The target is a 2'-5' RNA ligase from Bacillota.

Target sequence: MPFAIVGYYDKYTDEKIKLLWKGMADIGVDDYLIRSDNNPHFKFAMYEDLDINNVQQELYSMTKTIKKLPVQFKSYSFYPNEKPFISIDLAVSHLILDIQDEIRKKCDKYAKLYDFNYFDQGIWKPDCQLTIEFEKEKLGKAIEYLSNTVLPFDGIVERIGIIEFPPAKQLFSYELI

Starting binder sequence: MRYMLLEIFVFFSNGTSFHFTVRENEPERFQEIHDLFLKIAKKNGLDIIIIIRVRFGDDDDER

Predicted complex (target, then binder):
Amino acid sequence: MPFAIVGYYDKYTDEKIKLLWKGMADIGVDDYLIRSDNNPHFKFAMYEDLDINNVQQELYSMTKTIKKLPVQFKSYSFYPNEKPFISIDLAVSHLILDIQDEIRKKCDKYAKLYDFNYFDQGIWKPDCQLTIEFEKEKLGKAIEYLSNTVLPFDGIVERIGIIEFPPAKQLFSYELI
Amino acid sequence: MRYMLLEIFVFFSNGTSFHFTVRENEPERFQEIHDLFLKIAKKNGLDIIIIIRVRFGDDDDER
Repeated sequence: MPFAIVGYYDKYTDEKIKLLWKGMADIGVDDYLIRSDNNPHFKFAMYEDLDINNVQQELYSMTKTIKKLPVQFKSYSFYPNEKPFISIDLAVSHLILDIQDEIRKKCDKYAKLYDFNYFDQGIWKPDCQLTIEFEKEKLGKAIEYLSNTVLPFDGIVERIGIIEFPPAKQLFSYELI
Repeated sequence: MRYMLLEIFVFFSNGTSFHFTVRENEPERFQEIHDLFLKIAKKNGLDIIIIIRVRFGDDDDER
């Protein structure tokens, strides 16, 4: 059963992302995220399985020493295949990379790892999903909608938590200092 | 088989930007998306910069 360790944003940042989710729904590209119980987030790590109690203890201890993190949302990304999806990329900083490295170091030993390398240092980038997979014929109107939005914009990561998925179920989170 | 990947970065004068990837053996898909960005720029009165980076894919298929 897959799990992810995620960063959650403050209320103002959440509202900005949810406006983009609503925009995708309003123009008929994808309405899954705005209708779901999902909160906007990005993934620090993804595991095939994990020991929830031990990982929860590690995150509890770790978050007592991590300050709320200013972030910048800088660009939209997609792969124009048969079923594209769109995300918004966060600017990569040394601090966000250090936090991600700490999460992997503390949590990997309590988990069953995937074979893929998407969350390895040097490869991983933080991104926030704006759609699930949609029909490629809708890509043009999605791009036109997004081209009229304001980038970059600032946000704050204020919590780290765990999601069990699919479907996304927020298990717990801890506020950063 | 080795694949050439094109990473495309599009910058509009209003500050929005996009990143996408296509395979080199999909020239019609690249042309379609490229023309779409040009059409959007013209329709909205935007200047546009397009940067293309070439990357190579997996060589395991060359064995």

All structures and binding effects here are computed predictions, not experimental findings.

## Mutant 1

Q: In the starting binder, our first template, T21 rests on target Y79, and F37 on target F78 and I143. What happens to binding with T to G at position 21 and F to S at position 37?

A: It probably deteriorates sharply, and no reliable bound structure emerges. Serine may leave a hydrophobic patch uncovered, while glycine may loosen the binder's second strand.

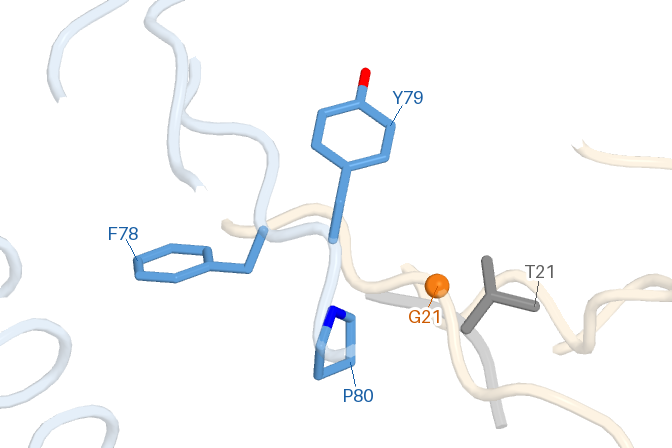
T to G at position 21, with the old side chain gray, the new orange, and target F78, Y79 and P80 blue. In every panel, a dashed line is a polar contact in that particular model; the text counts only contacts that most of the models share.

## Mutant 2

Q: Binder T16 hydrogen-bonds to the backbone of target S147, and binder I33 touches target F78 and P80. Do T to Q at position 16 and I to V at position 33 weaken or strengthen the association?

A: They are predicted to weaken it. Binder Q16 bonds to the target backbone at T149 instead and reaches L151, while V33 keeps the same partners. Binder F18 loses target F78, so poorer packing may be responsible.

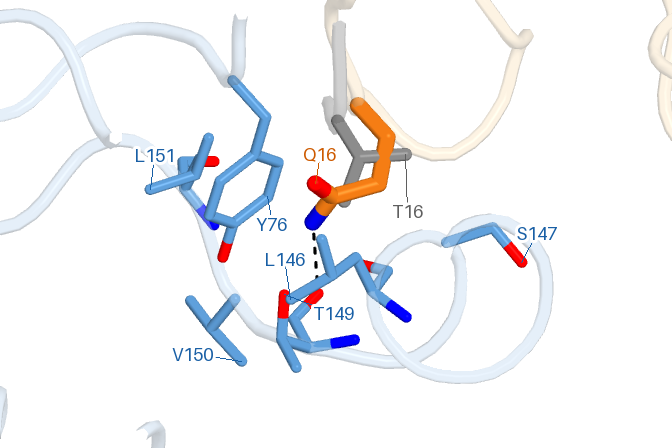
T to Q at position 16, near target S147, T149 and L151.

## Mutant 3

Q: Binder N14 bonds to the target backbone at S147, and S17 at K74 and Y76; binder V22 and I33 both touch target P80. Does the binder hold on as well with N to S at position 14, S to E at 17, V to R at 22 and I to V at 33?

A: No, it is expected to hold far less well. With no dependable complex to inspect, the cause is uncertain, though arginine may suit valine's nonpolar site poorly.

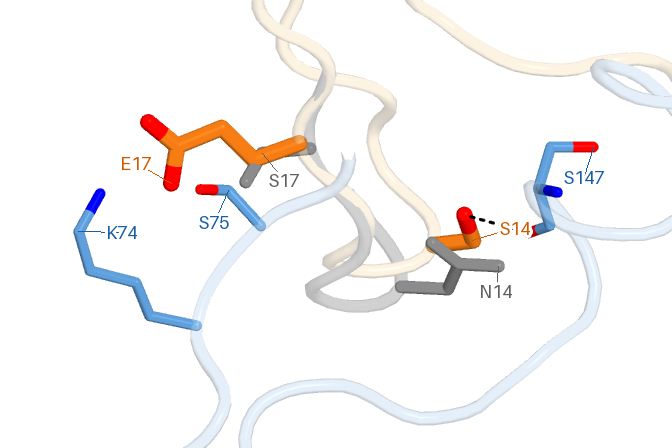
S to E at position 17 and N to S at 14, with target K74, S75 and S147.

## Mutant 4

Q: Binder H19 pairs with the target backbone. In the binder's helix, R29 forms a salt bridge with target E82, while F37 and I40 meet target I143. How does binding respond to H to M at position 19, R to W at 29, F to A at 37 and I to Y at 40?

A: It probably deteriorates greatly, and the binder cannot be placed with confidence. Losing the ring at position 37 is again a suspect, but any of the four mutations could contribute.

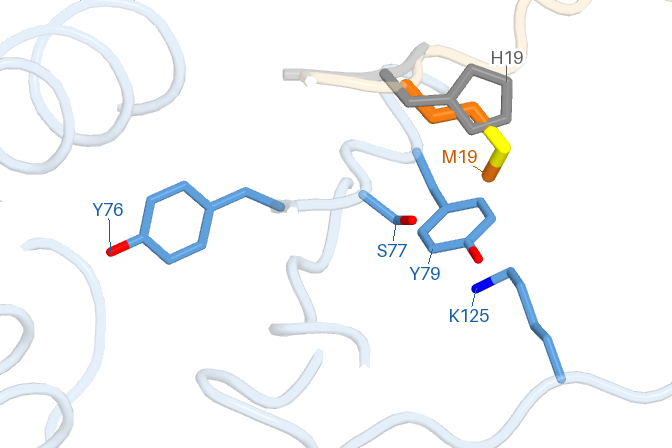
H to M at position 19, beside target Y76, S77 and Y79.

## Mutant 5

Q: Binder I40 lies against target I143 and E144, while binder N44 grazes target E144 and N148. Do I to A at position 40 and N to R at position 44 weaken or strengthen the association?

A: They weaken it in the prediction. Binder R44 bonds to the backbone of target E144 and touches N148, but A40 hardly reaches the target. The added contacts apparently cannot replace isoleucine's hydrophobic bulk.

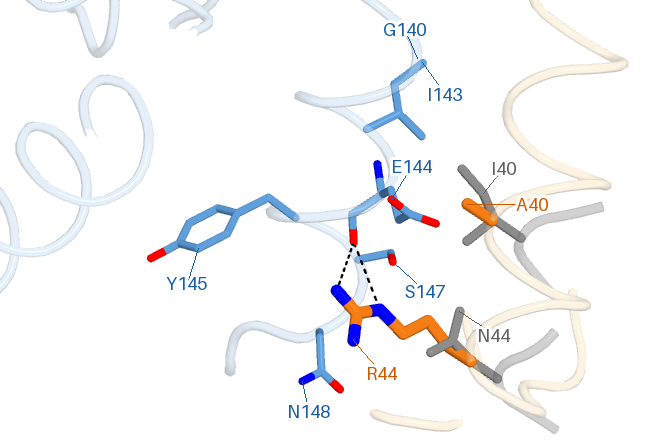
I to A at position 40 and N to R at 44, with target I143, E144 and N148.

## Mutant 6

Q: Binder S17 bonds to the target backbone at K74 and Y76, and N44 makes only glancing contact. Does the binder hold on as well with S to F at position 17 and N to L at position 44?

A: No, its predicted hold is weaker. Binder F17 keeps the Y76 pairing and meets target S75 but loses the K74 bond; binder L44 touches target S147 and N148. These polar surroundings may offer little to purely hydrophobic side chains.

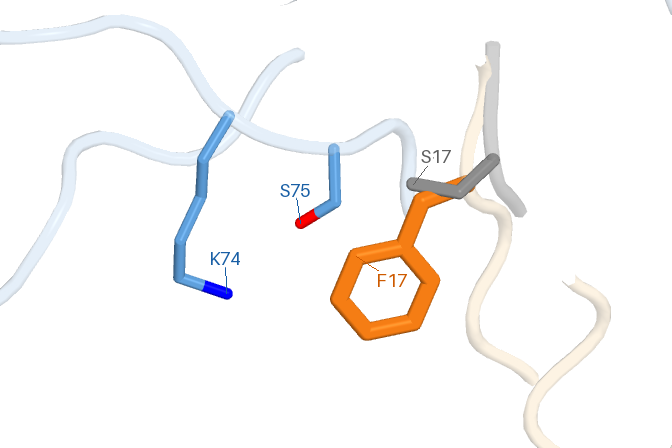
S to F at position 17, beside target K74 and S75.

## Mutant 7

Q: Binder T16 bonds to target S147. Binder R29 contacts target P80, N81 and E82, close to the positive K136. What happens to binding with T to V at position 16 and R to K at position 29?

A: It probably improves greatly, and this mutant becomes the template. Binder V16 gives up the hydrogen bond and nestles against target Y76 and S147. Binder K29 keeps a bond to the backbone of target P80, without the E82 salt bridge or the close approach to K136. Better nonpolar packing, less repulsion or both could explain the gain.

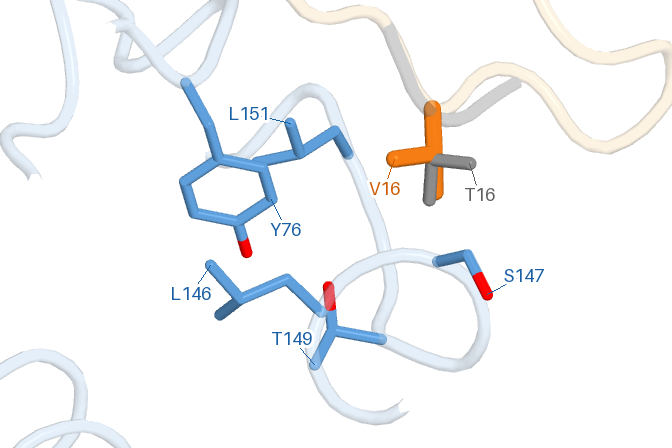
T to V at position 16, near target Y76, S147 and L151.

## Mutant 8

Q: Binder F18, I33, F37 and I40 together cover target Y76, F78, P80, I143 and L146. Do F to V at position 18, I to L at 33, F to I at 37 and I to M at 40 weaken or strengthen the association?

A: They are predicted to weaken it severely, leaving no trustworthy complex. Every replacement is hydrophobic, which suggests that size and shape matter here too.

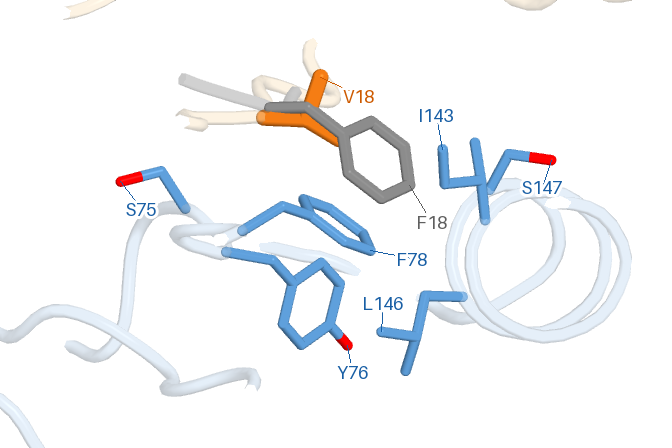
F to V at position 18, among target Y76, F78, I143 and L146.

## Mutant 9

Q: Binder T21 touches target Y79, L36 touches target G140, L46 skims target S147, and E62 has no stable partner. Does the binder hold on as well with T to P at position 21, L to I at 36, L to W at 46 and E to L at 62?

A: Yes, and it is predicted to hold better, so all four mutations join the template. Binder P21 keeps target Y79, I36 adds target I143, W46 lies on target S147 and N148, and L62 brushes target Y79 and N81. Broader packing plausibly helps, though no mutation can be credited alone.

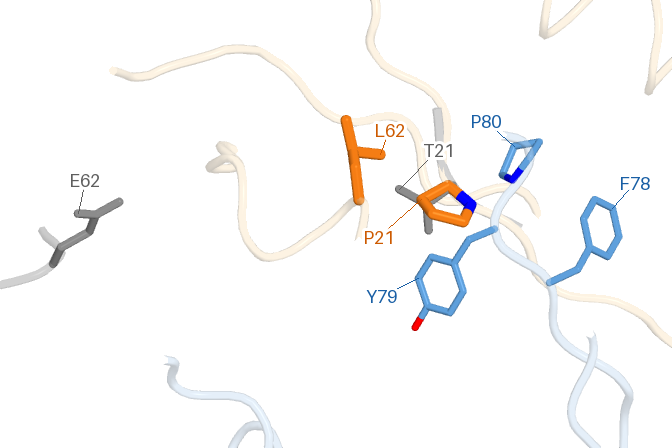
T to P at position 21 and E to L at 62, with target F78, Y79 and P80.

## Mutant 10

Q: Binder G15 just reaches target L151, and binder H19 pairs with the backbone of target Y76 and F78. What becomes of binding with G to K at position 15 and H to W at position 19?

A: It probably deteriorates sharply, with no convincing bound arrangement. Glycine may be needed for the turn into the second strand, or tryptophan may fit poorly.

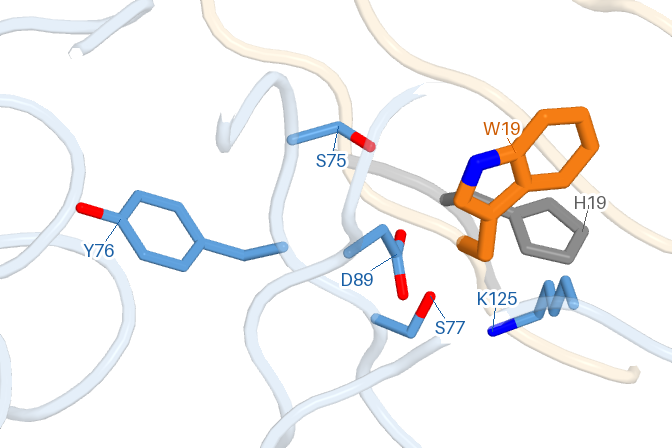
H to W at position 19, near target S77, D89 and K125.

## Mutant 11

Q: Binder V16 now touches target Y76, S147 and L151, while I33 sits on target F78 and P80. Do V to S at position 16 and I to Y at position 33 weaken or strengthen the association?

A: They weaken the modelled association greatly. Binder S16 bonds to target S147 but loses Y76 and L151. Binder Y33 adds target L139, yet F18 loses target F78. Serine probably sacrifices nonpolar packing, and tyrosine may crowd its neighbors.

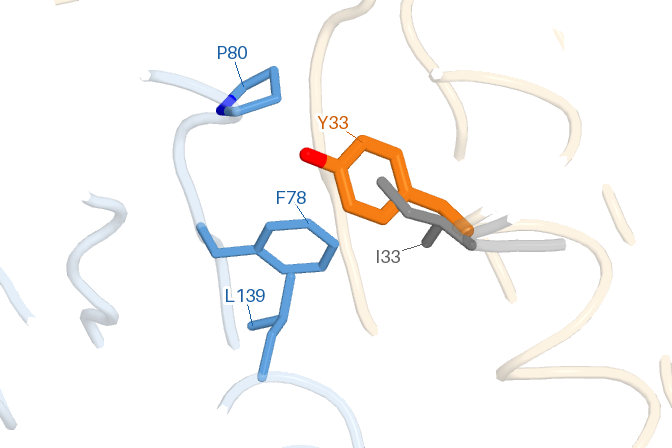
I to Y at position 33, with target F78, P80 and L139.

## Mutant 12

Q: Binder F18 sits among target Y76, F78, I143, L146 and S147, and binder F37 shares F78 and I143. Does the binder hold on as well with F to K at position 18 and F to Y at position 37?

A: No, its computed hold is far weaker, and it docks differently. Binder K18 has no lasting contact, and Y37 meets target P80. Burying a charge or a hydroxyl in the original hydrophobic site is probably costly.

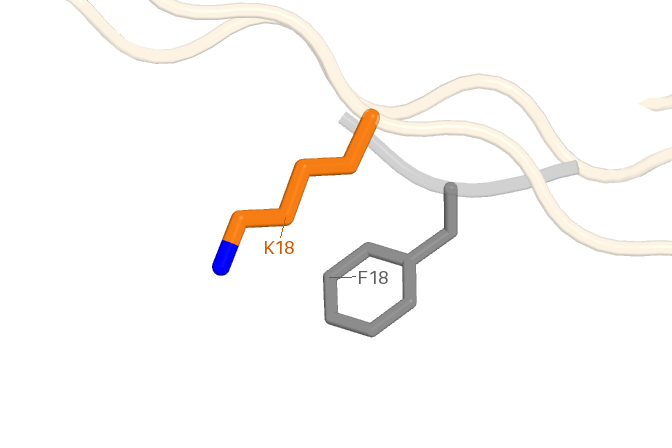
F to K at position 18, with the old binder overlaid on the new pose and no target residue near enough to draw.

## Mutant 13

Q: Binder R2 has no regular target partner, and H19 bonds through its backbone. What happens to binding with R to K at position 2 and H to Q at position 19?

A: It probably stays level, and the template is unchanged. Binder K2 remains unengaged, and Q19 still pairs with target Y76 and F78, presumably because backbone bonds do not require histidine.

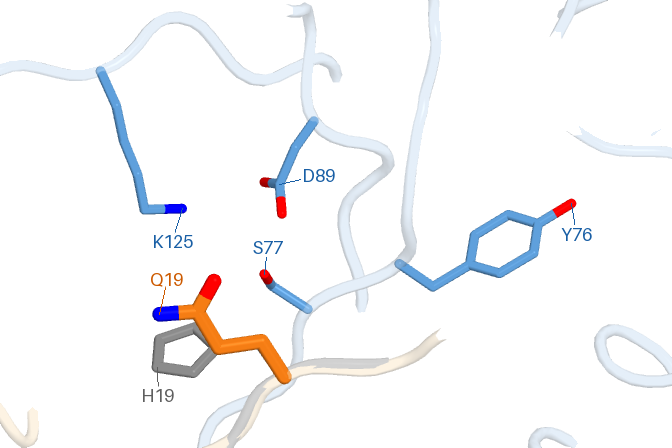
H to Q at position 19, near target Y76, S77 and K125.

## Mutant 14

Q: Binder K29 touches and bonds to target P80, and binder K43 forms a salt bridge with target E144. Do K to N at position 29 and K to R at position 43 weaken or strengthen the association?

A: They are expected to weaken it greatly. Binder R43 keeps the bridge, but N29 loses target P80, and binder I33 and F37 lose target F78. Asparagine may be too short to anchor the helix.

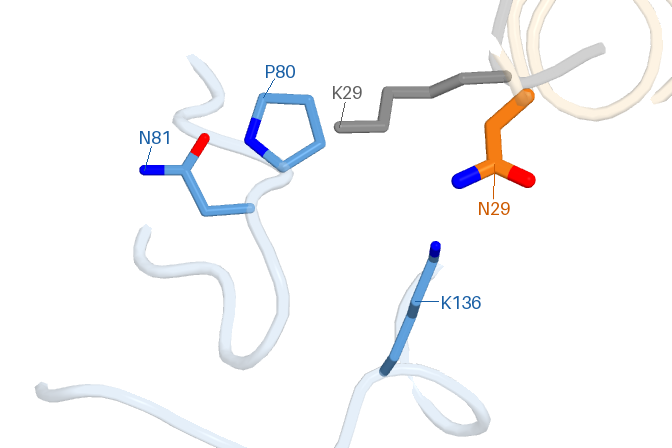
K to N at position 29, with target P80, N81 and K136.

## Mutant 15

Q: Binder S17 and H19 pair with the target backbone. Does the binder hold on as well with S to Y at position 17 and H to Y at position 19?

A: Yes, about as well in the prediction, and the template stays. The pairing survives, binder Y17 bonds to target K74 and touches S75, and Y19 meets target S77. These contacts may be too exposed to add much.

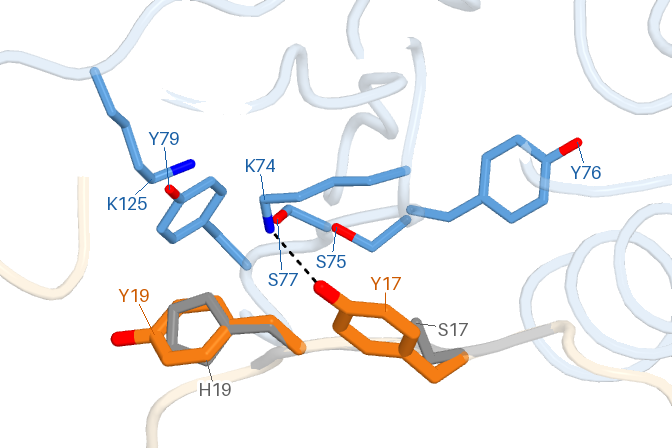
S to Y at position 17 and H to Y at 19, along target K74, S75, Y76 and S77.

## Mutant 16

Q: Binder V16 and S17 engage target Y76, while F37 and I40 cover target I143. What happens to binding with V to K at position 16, S to T at 17, F to Y at 37 and I to T at 40?

A: It probably deteriorates severely, and no reliable complex is found. Making three nonpolar interface positions more polar is a plausible cause.

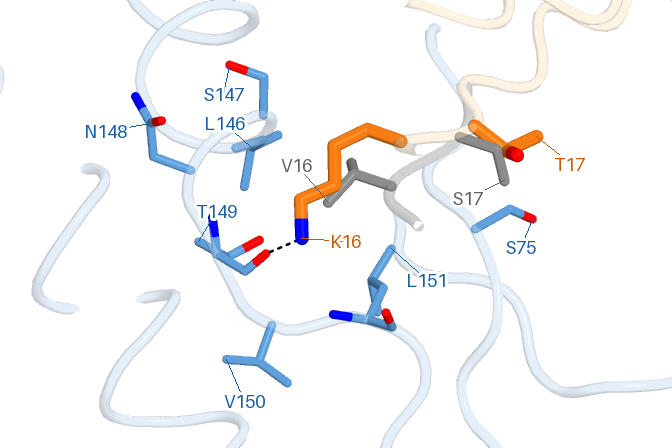
V to K at position 16 and S to T at 17, near target S75, S147 and L151.

## What this target wants

The best design is mutant 9, predicted to bind far better than the start. It carries V16 and K29 from mutant 7, plus P21, I36, W46 and L62.

Final binder sequence: MRYMLLEIFVFFSNGVSFHFPVRENEPEKFQEIHDIFLKIAKKNGWDIIIIIRVRFGDDDDLR

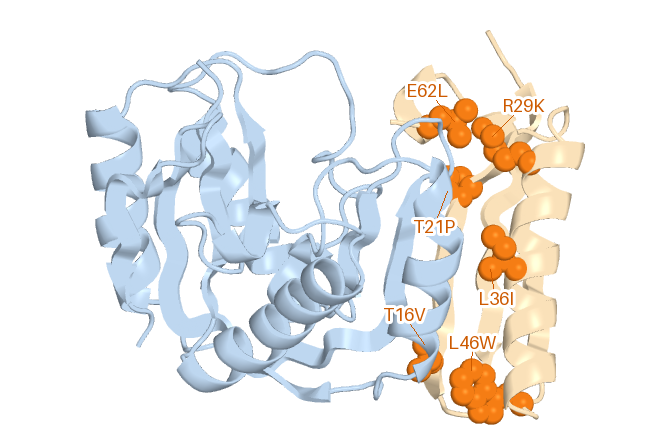
The final complex, with the target pale blue, the binder pale orange and the side chains changed from the start as orange spheres.

The predictions favor a binder strand whose backbone at positions 17 and 19 pairs with target Y76 and F78, with some freedom in those two side chains. Beside it, they favor closely fitted hydrophobic residues: binder F18, F20 and F37, with isoleucines at 33, 36 and 40, covering the target surface around F78, P80 and I143.

At the rim, the favored binder has a small nonpolar valine at 16, a lysine at 29 reaching target P80, a positive charge at 43 facing target E144, and a broad tryptophan at 46 over target S147 and N148.

The predictions discourage smaller or more polar residues at binder positions 18, 37 and 40, polar ones at 16, reshaping I33 and shortening K29. Because every mutant combines mutations, each of these preferences remains an inference.